Q: The target is a Fido domain-containing protein from Lentilactobacillus: MNYLTKDDLIEINRLVIAAAQEGTVGVADPHGLETIVQQPSQQFFGREAYPNIWLKAAFLLQKITKKPVFFDGNKRTAFMATAFFLDLNNYSLKVSAQDGQDLVMETTLSADTEEQMVKIALFIKENSTLITR

The starting design is a nanobody: QVQLVESGGGMVQPGGSLRLSCAASGFTFSDYSMSWVRRAPGKGPEWVSSISKSGRFKLYADSVKGRFTISRDNAKNTLYLQMNSLKPEDTALYYCAKGSKFKSKERDDWGQGTQVTVSS

Predicted structure:
């Protein structure tokens, strides 16, 4: 399993702000960012907290969306980080621009719960395909 | 001191391909994200693509996604844009830009650019 680093998330935020042509680049919550980076690989009592790639991807999407760690671009950063994490692990997220916006908006408007994370993970799984490399 | 020199433009028919290059000097190229920006006749600047300093992360405007590929060679201080399936709408003067910002000053922030013309 290949994970995004703190520097990777900062780089992705810079790219998202550049693409939008508005907003301020930077980390607003450094502690929150460090937590988000460390948790996808976290283990408790010898078991992974997020035991498959789909839950790990859903964690990134949900937590960056719900707990803004950057000054700006948190929603788009959350989406792009999720897509890049999947790509690092040989999956391509295949969604339309509209479906991607709807996913982020639903995540924004829903509760920050494990139940919602599982729904996000199922959506990501159903819309991802294996990349032949 | 910072110098960005674009090259590789030209005239092509619709469906053709071109590869743009941007030679960078006067700064530590590998420390910065890089972007391609274009300006079509009578229009303001349009962001085309950006690449992270490591080259690991790439973003594209919807209008070029699937047709254009951004890349970089940090050992040669060079940025690239591979343009395939070119359309008349891609006709523009293409510039590379250091970092994320390209709206600060109009002419002072850009080099001369390289012209891409797509017509039959």

How does it sit on the target?

A: The structures and binding effects here are all computed, and none is measured. Residues are numbered sequentially along each chain, not by an antibody scheme.

The binder lies against a mostly helical surface. In its CDR2 loop, Phe57 rests on target Leu4, Asp8, Ile12 and Phe84, and Leu59 on target Leu15, Val16, Met80 and Phe84. Binder Arg56 forms a salt bridge with target Asp8, while binder Ser52 and Lys53 meet target Glu11. Framework Trp47 touches target Ala19, and CDR3 residues Ser100 and Phe102 touch target Ala18 and Gln21, respectively. This is the first template, the running best on which each trial builds.

Q: What does S50F do in CDR2?

A: It is predicted to bind more weakly. The serine grazes target Leu15 and Ala18, whereas the ring presses on Leu15 and the pose shifts. Despite new contacts elsewhere, binder Trp47, Leu59 and Ser100 lose target Ala19, Val16 and Ala18, respectively, suggesting too little room for a ring.

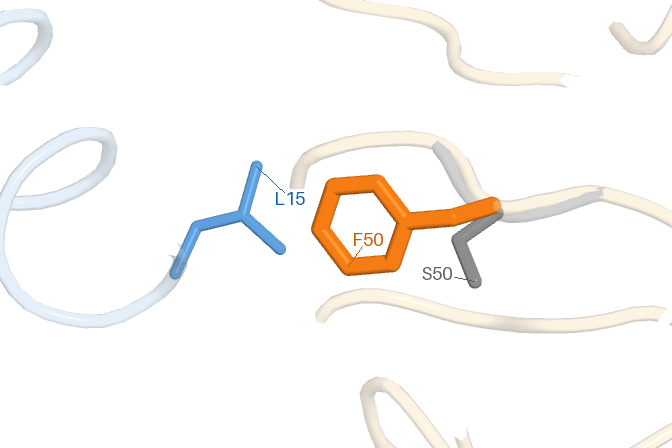
S50F beside target Leu15, with the old side chain gray, the new one orange and target residues blue. The close-ups each come from a single predicted structure, whose polar contacts are dashed; the description keeps to bonds found in a majority of the models.

Q: And F57I+L59V?

A: Predicted binding is greatly reduced, with no reliable pose. Smaller, beta-branched side chains may fail to cover the hydrophobic patch around target Phe84, though neither mutation can be blamed alone.

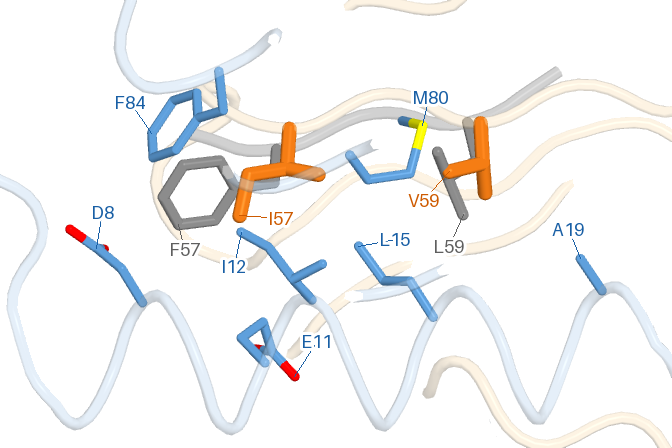
F57I+L59V with target Ile12, Leu15, Met80 and Phe84.

Q: What about E106Y in CDR3?

A: Predicted binding is essentially unchanged, so the template stays. Neither side chain keeps a stable contact with the target, although binder Ser52 gains one with target Leu15.

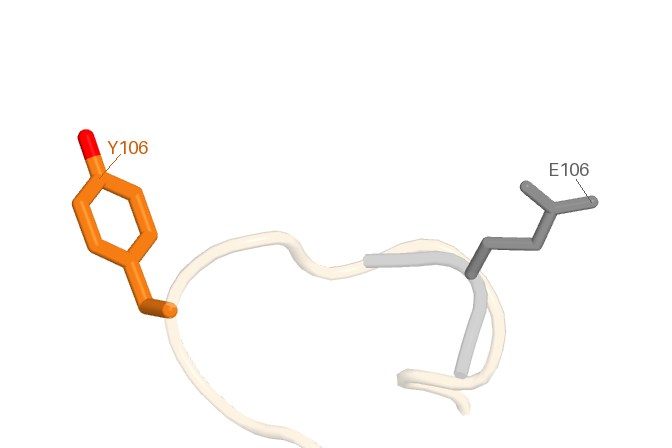
E106Y, with no target residue near enough to draw.

Q: How does S52A fare in CDR2?

A: By the model, it is about as likely to bind, and it is not kept. Alanine loses the hydrogen bond to target Glu11 but still rests against that residue, so the bond seems dispensable here.

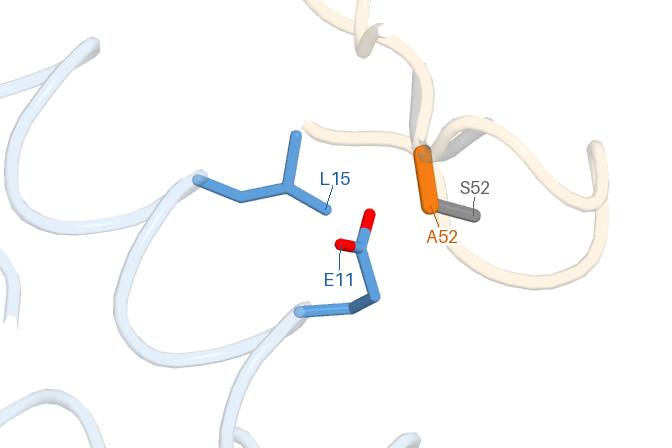
S52A with target Glu11 and Leu15.

Q: What happens with S33N in CDR1?

A: This mutation is expected to hurt. Asparagine lies against target Leu15, which serine only brushes. Placing a polar amide on a hydrophobic side chain may cost more than the contact returns.

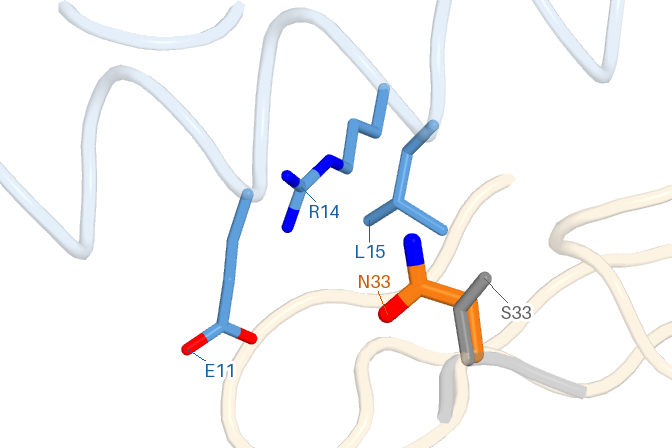
S33N with target Glu11, Arg14 and Leu15.

Q: And K105W in CDR3?

A: Predicted binding stays about level, and lysine remains. Neither residue engages the target steadily, so the large ring apparently has nothing to grip.

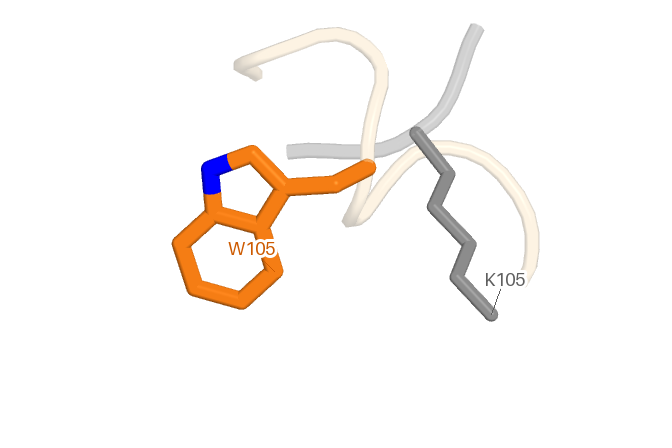
K105W, with no target residue in drawing range.

Q: What does F57N do?

A: It is predicted to diminish binding sharply. No dependable pose remains, probably because a small polar amide cannot replace the ring against target Leu4, Ile12 and Phe84.

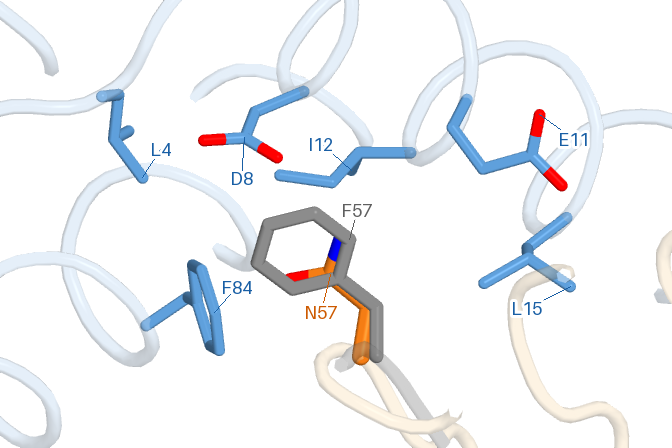
F57N with target Leu4, Asp8, Ile12 and Phe84.

Q: And F57D?

A: This variant is far less likely to bind, by the model, and its placement is uncertain. It removes the same ring and would put a negative charge near target Asp8 and Glu11, which may repel it.

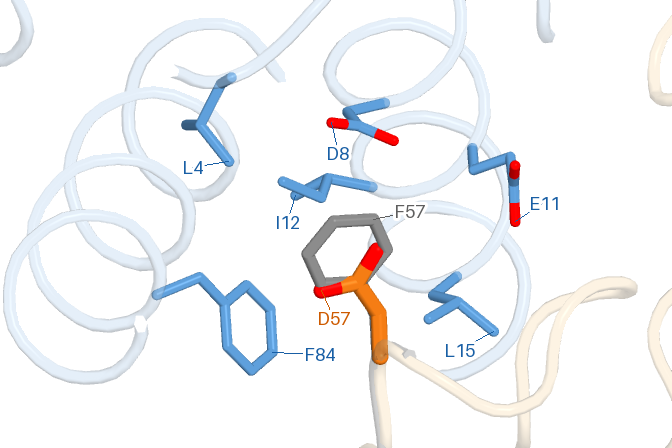
F57D overlaid on the template's pose, with target Asp8, Glu11, Ile12 and Phe84.

Q: What about S52F?

A: Predicted binding is much reduced, and no convincing pose emerges. Serine sits close against target Glu11. Since alanine is tolerated on this template, bulk is a likelier cause than the lost hydrogen bond.

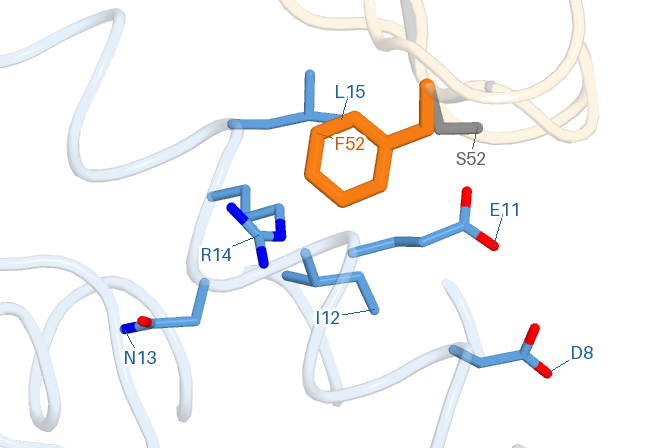
S52F overlaid on the template's pose, with target Glu11, Arg14 and Leu15.

Q: How does S54Y fare in CDR2?

A: It is predicted to bind more tightly and becomes the template. Serine skims target Glu11 and tyrosine makes no lasting contact, so the contacts do not explain the gain.

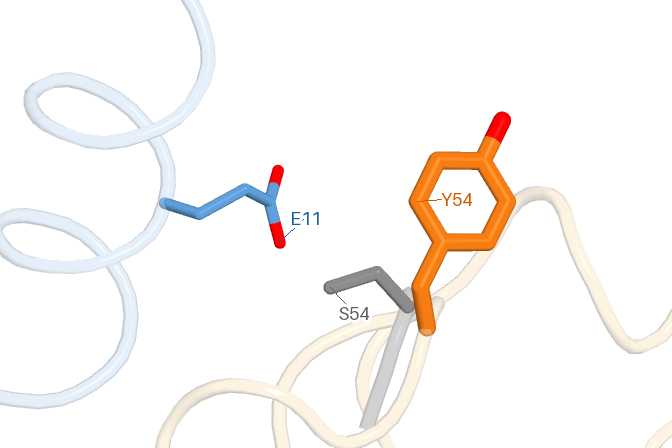
S54Y with target Glu11.

Q: What does S52A do with Tyr54 in the binder?

A: Now it is expected to hurt, so serine stays. Both side chains only graze target Glu11 and Leu15, but binder Leu59 loses its contact with target Phe84. The effect may be indirect, and it shows that a mutation's outcome can depend on the template.

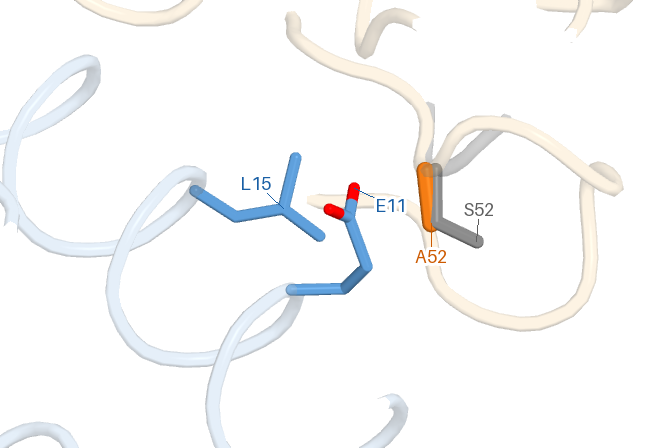
S52A on the Tyr54 template, with target Glu11 and Leu15.

Q: And I51F+L59W in CDR2?

A: The pair is predicted to bind far more weakly, with no trustworthy pose. Binder Ile51 hardly reaches target Leu15, while Leu59 fits against the hydrophobic patch. Tryptophan may overfill that site, or phenylalanine may distort the loop; this trial cannot separate them.

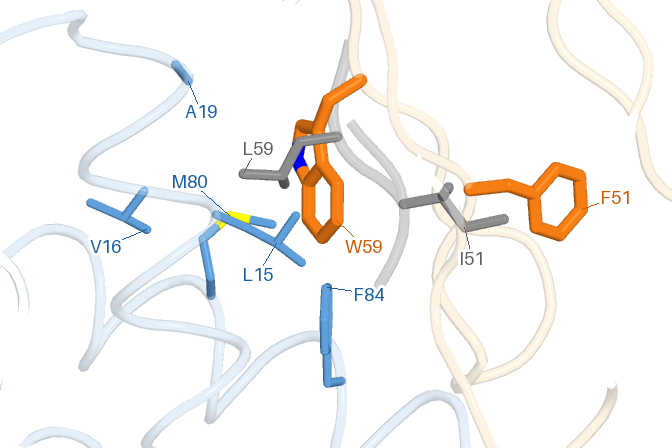
I51F+L59W with target Leu15, Val16, Met80 and Phe84.

Q: What comes of S50Y+R56N?

A: Predicted binding is heavily reduced, and the binder sits differently. Its Tyr50 hydrogen-bonds to target Asp8 and lies against Glu11, away from the serine's place by target Leu15 and Ala18. Binder Asn56 touches target Leu88, and the salt bridge to Asp8 is gone. Added bulk and lost charge could both contribute.

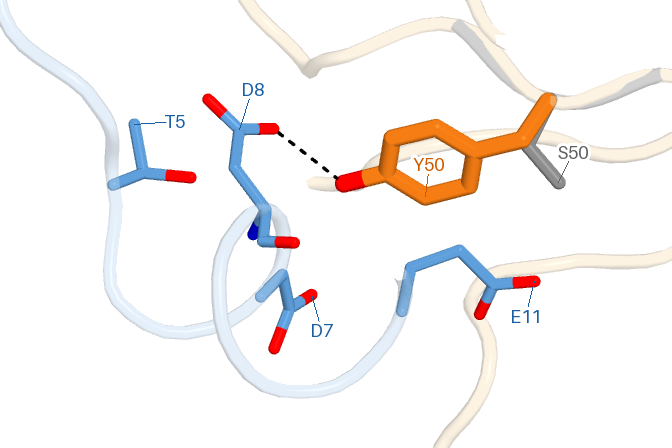
S50Y with target Thr5, Asp7, Asp8 and Glu11.

Q: What about F102G+E106S in CDR3?

A: Together they are expected to help, and both join the template. Binder Phe102 leans on target Gln21, whereas Gly102 just brushes target Val25. Position 106 has no steady contact before or after. Binder Trp47 gains a backbone hydrogen bond to Gln21, perhaps because removing the ring frees that target residue, but neither mutation is tested alone.

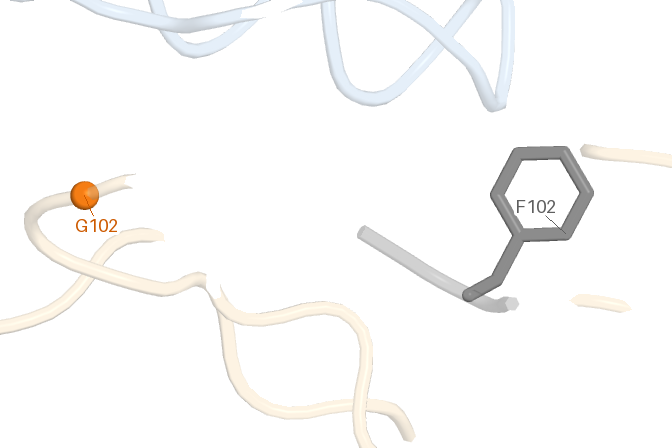
F102G, with no target residue close enough to show.

Q: And R56H?

A: It is predicted to diminish binding severely. Histidine loses the salt bridge to target Asp8 and finds no stable replacement, and binder Trp47 loses its hydrogen bond to target Gln21. Shorter and mostly uncharged, histidine probably cannot do arginine's job.

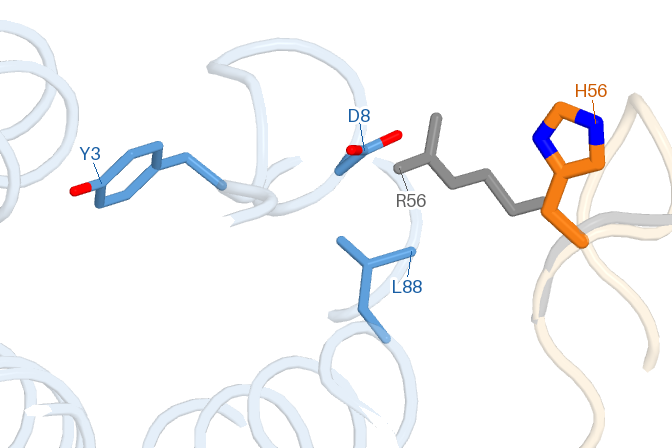
R56H with target Tyr3, Asp8 and Leu88.

Q: How does F57M fare?

A: By the model, it is much less likely to bind. Methionine keeps target Asp8, Ile12 and Phe84 and adds Glu11, but loses Leu4. Binder Lys103 also picks up target Phe71. Hydrophobicity alone seems insufficient, and the ring's broad, rigid shape probably matters.

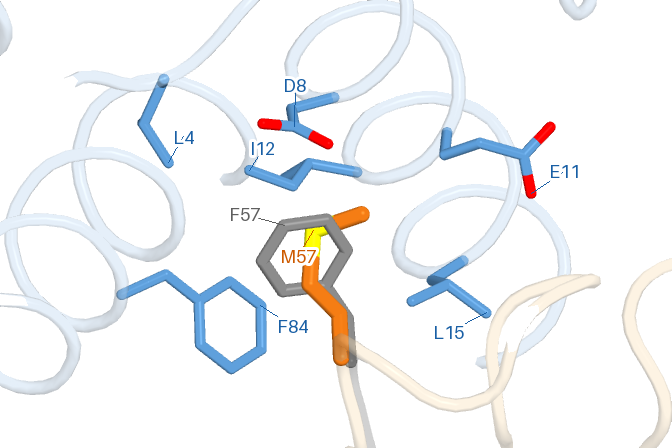
F57M with target Leu4, Asp8, Glu11, Ile12 and Phe84.

Q: What does S35D do in CDR1?

A: It is predicted to boost binding and is kept. Serine scarcely reaches target Ala18, while aspartate forms a salt bridge with target Arg14. Binder Ser33 gains a hydrogen bond to that arginine, framework Pro45 a backbone hydrogen bond to target Gln21, and binder Trp47 a contact with target Ala18. The charge pair plausibly steadies this side of the interface.

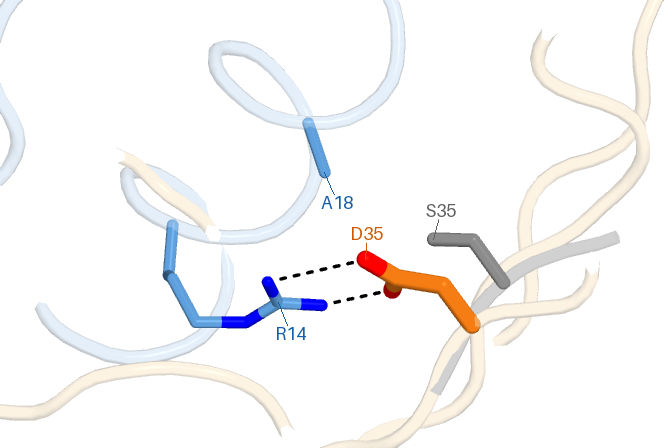
S35D with target Arg14 and Ala18.

Q: Which design is best overall?

A: The one carrying S35D+S54Y+F102G+E106S, which has a confidently modelled interface and is predicted to bind far more tightly than the start: QVQLVESGGGMVQPGGSLRLSCAASGFTFSDYSMDWVRRAPGKGPEWVSSISKYGRFKLYADSVKGRFTISRDNAKNTLYLQMNSLKPEDTALYYCAKGSKGKSKSRDDWGQGTQVTVSS

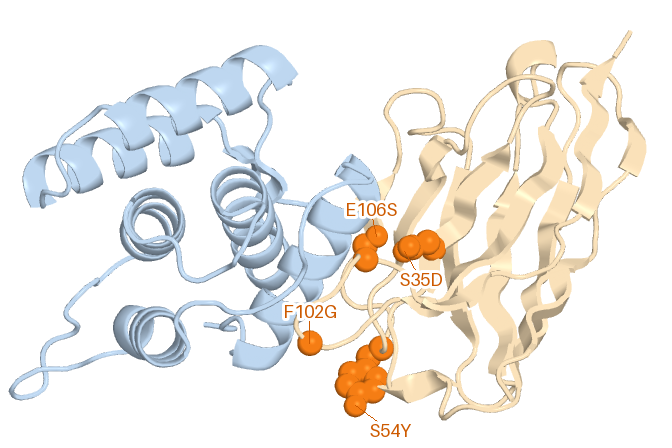
The final complex, with the target pale blue, the binder pale orange and side chains that differ from the start as orange spheres.

Q: What does this target want from a binder?

A: The predictions favor a closely fitted hydrophobic center, with the ring of binder Phe57 on target Leu4, Ile12 and Phe84, and the medium-sized Leu59 on target Leu15, Val16, Met80 and Phe84. Around it they favor complementary charges: binder Arg56 with target Asp8, binder Asp35 with target Arg14 and, in the final model, binder Lys53 with target Asp7. Framework Pro45 and Trp47 hold target Gln21, while CDR3 adds contacts that include target Thr24, Val25 and Phe71.

They also favor Tyr54 and the pair of Gly102 and Ser106 in the binder, for less clear reasons, and keeping serine at positions 33, 50 and 52. They disfavor aromatic bulk at 50 or 52, losing the positive charge at 56, and giving up the ring at 57.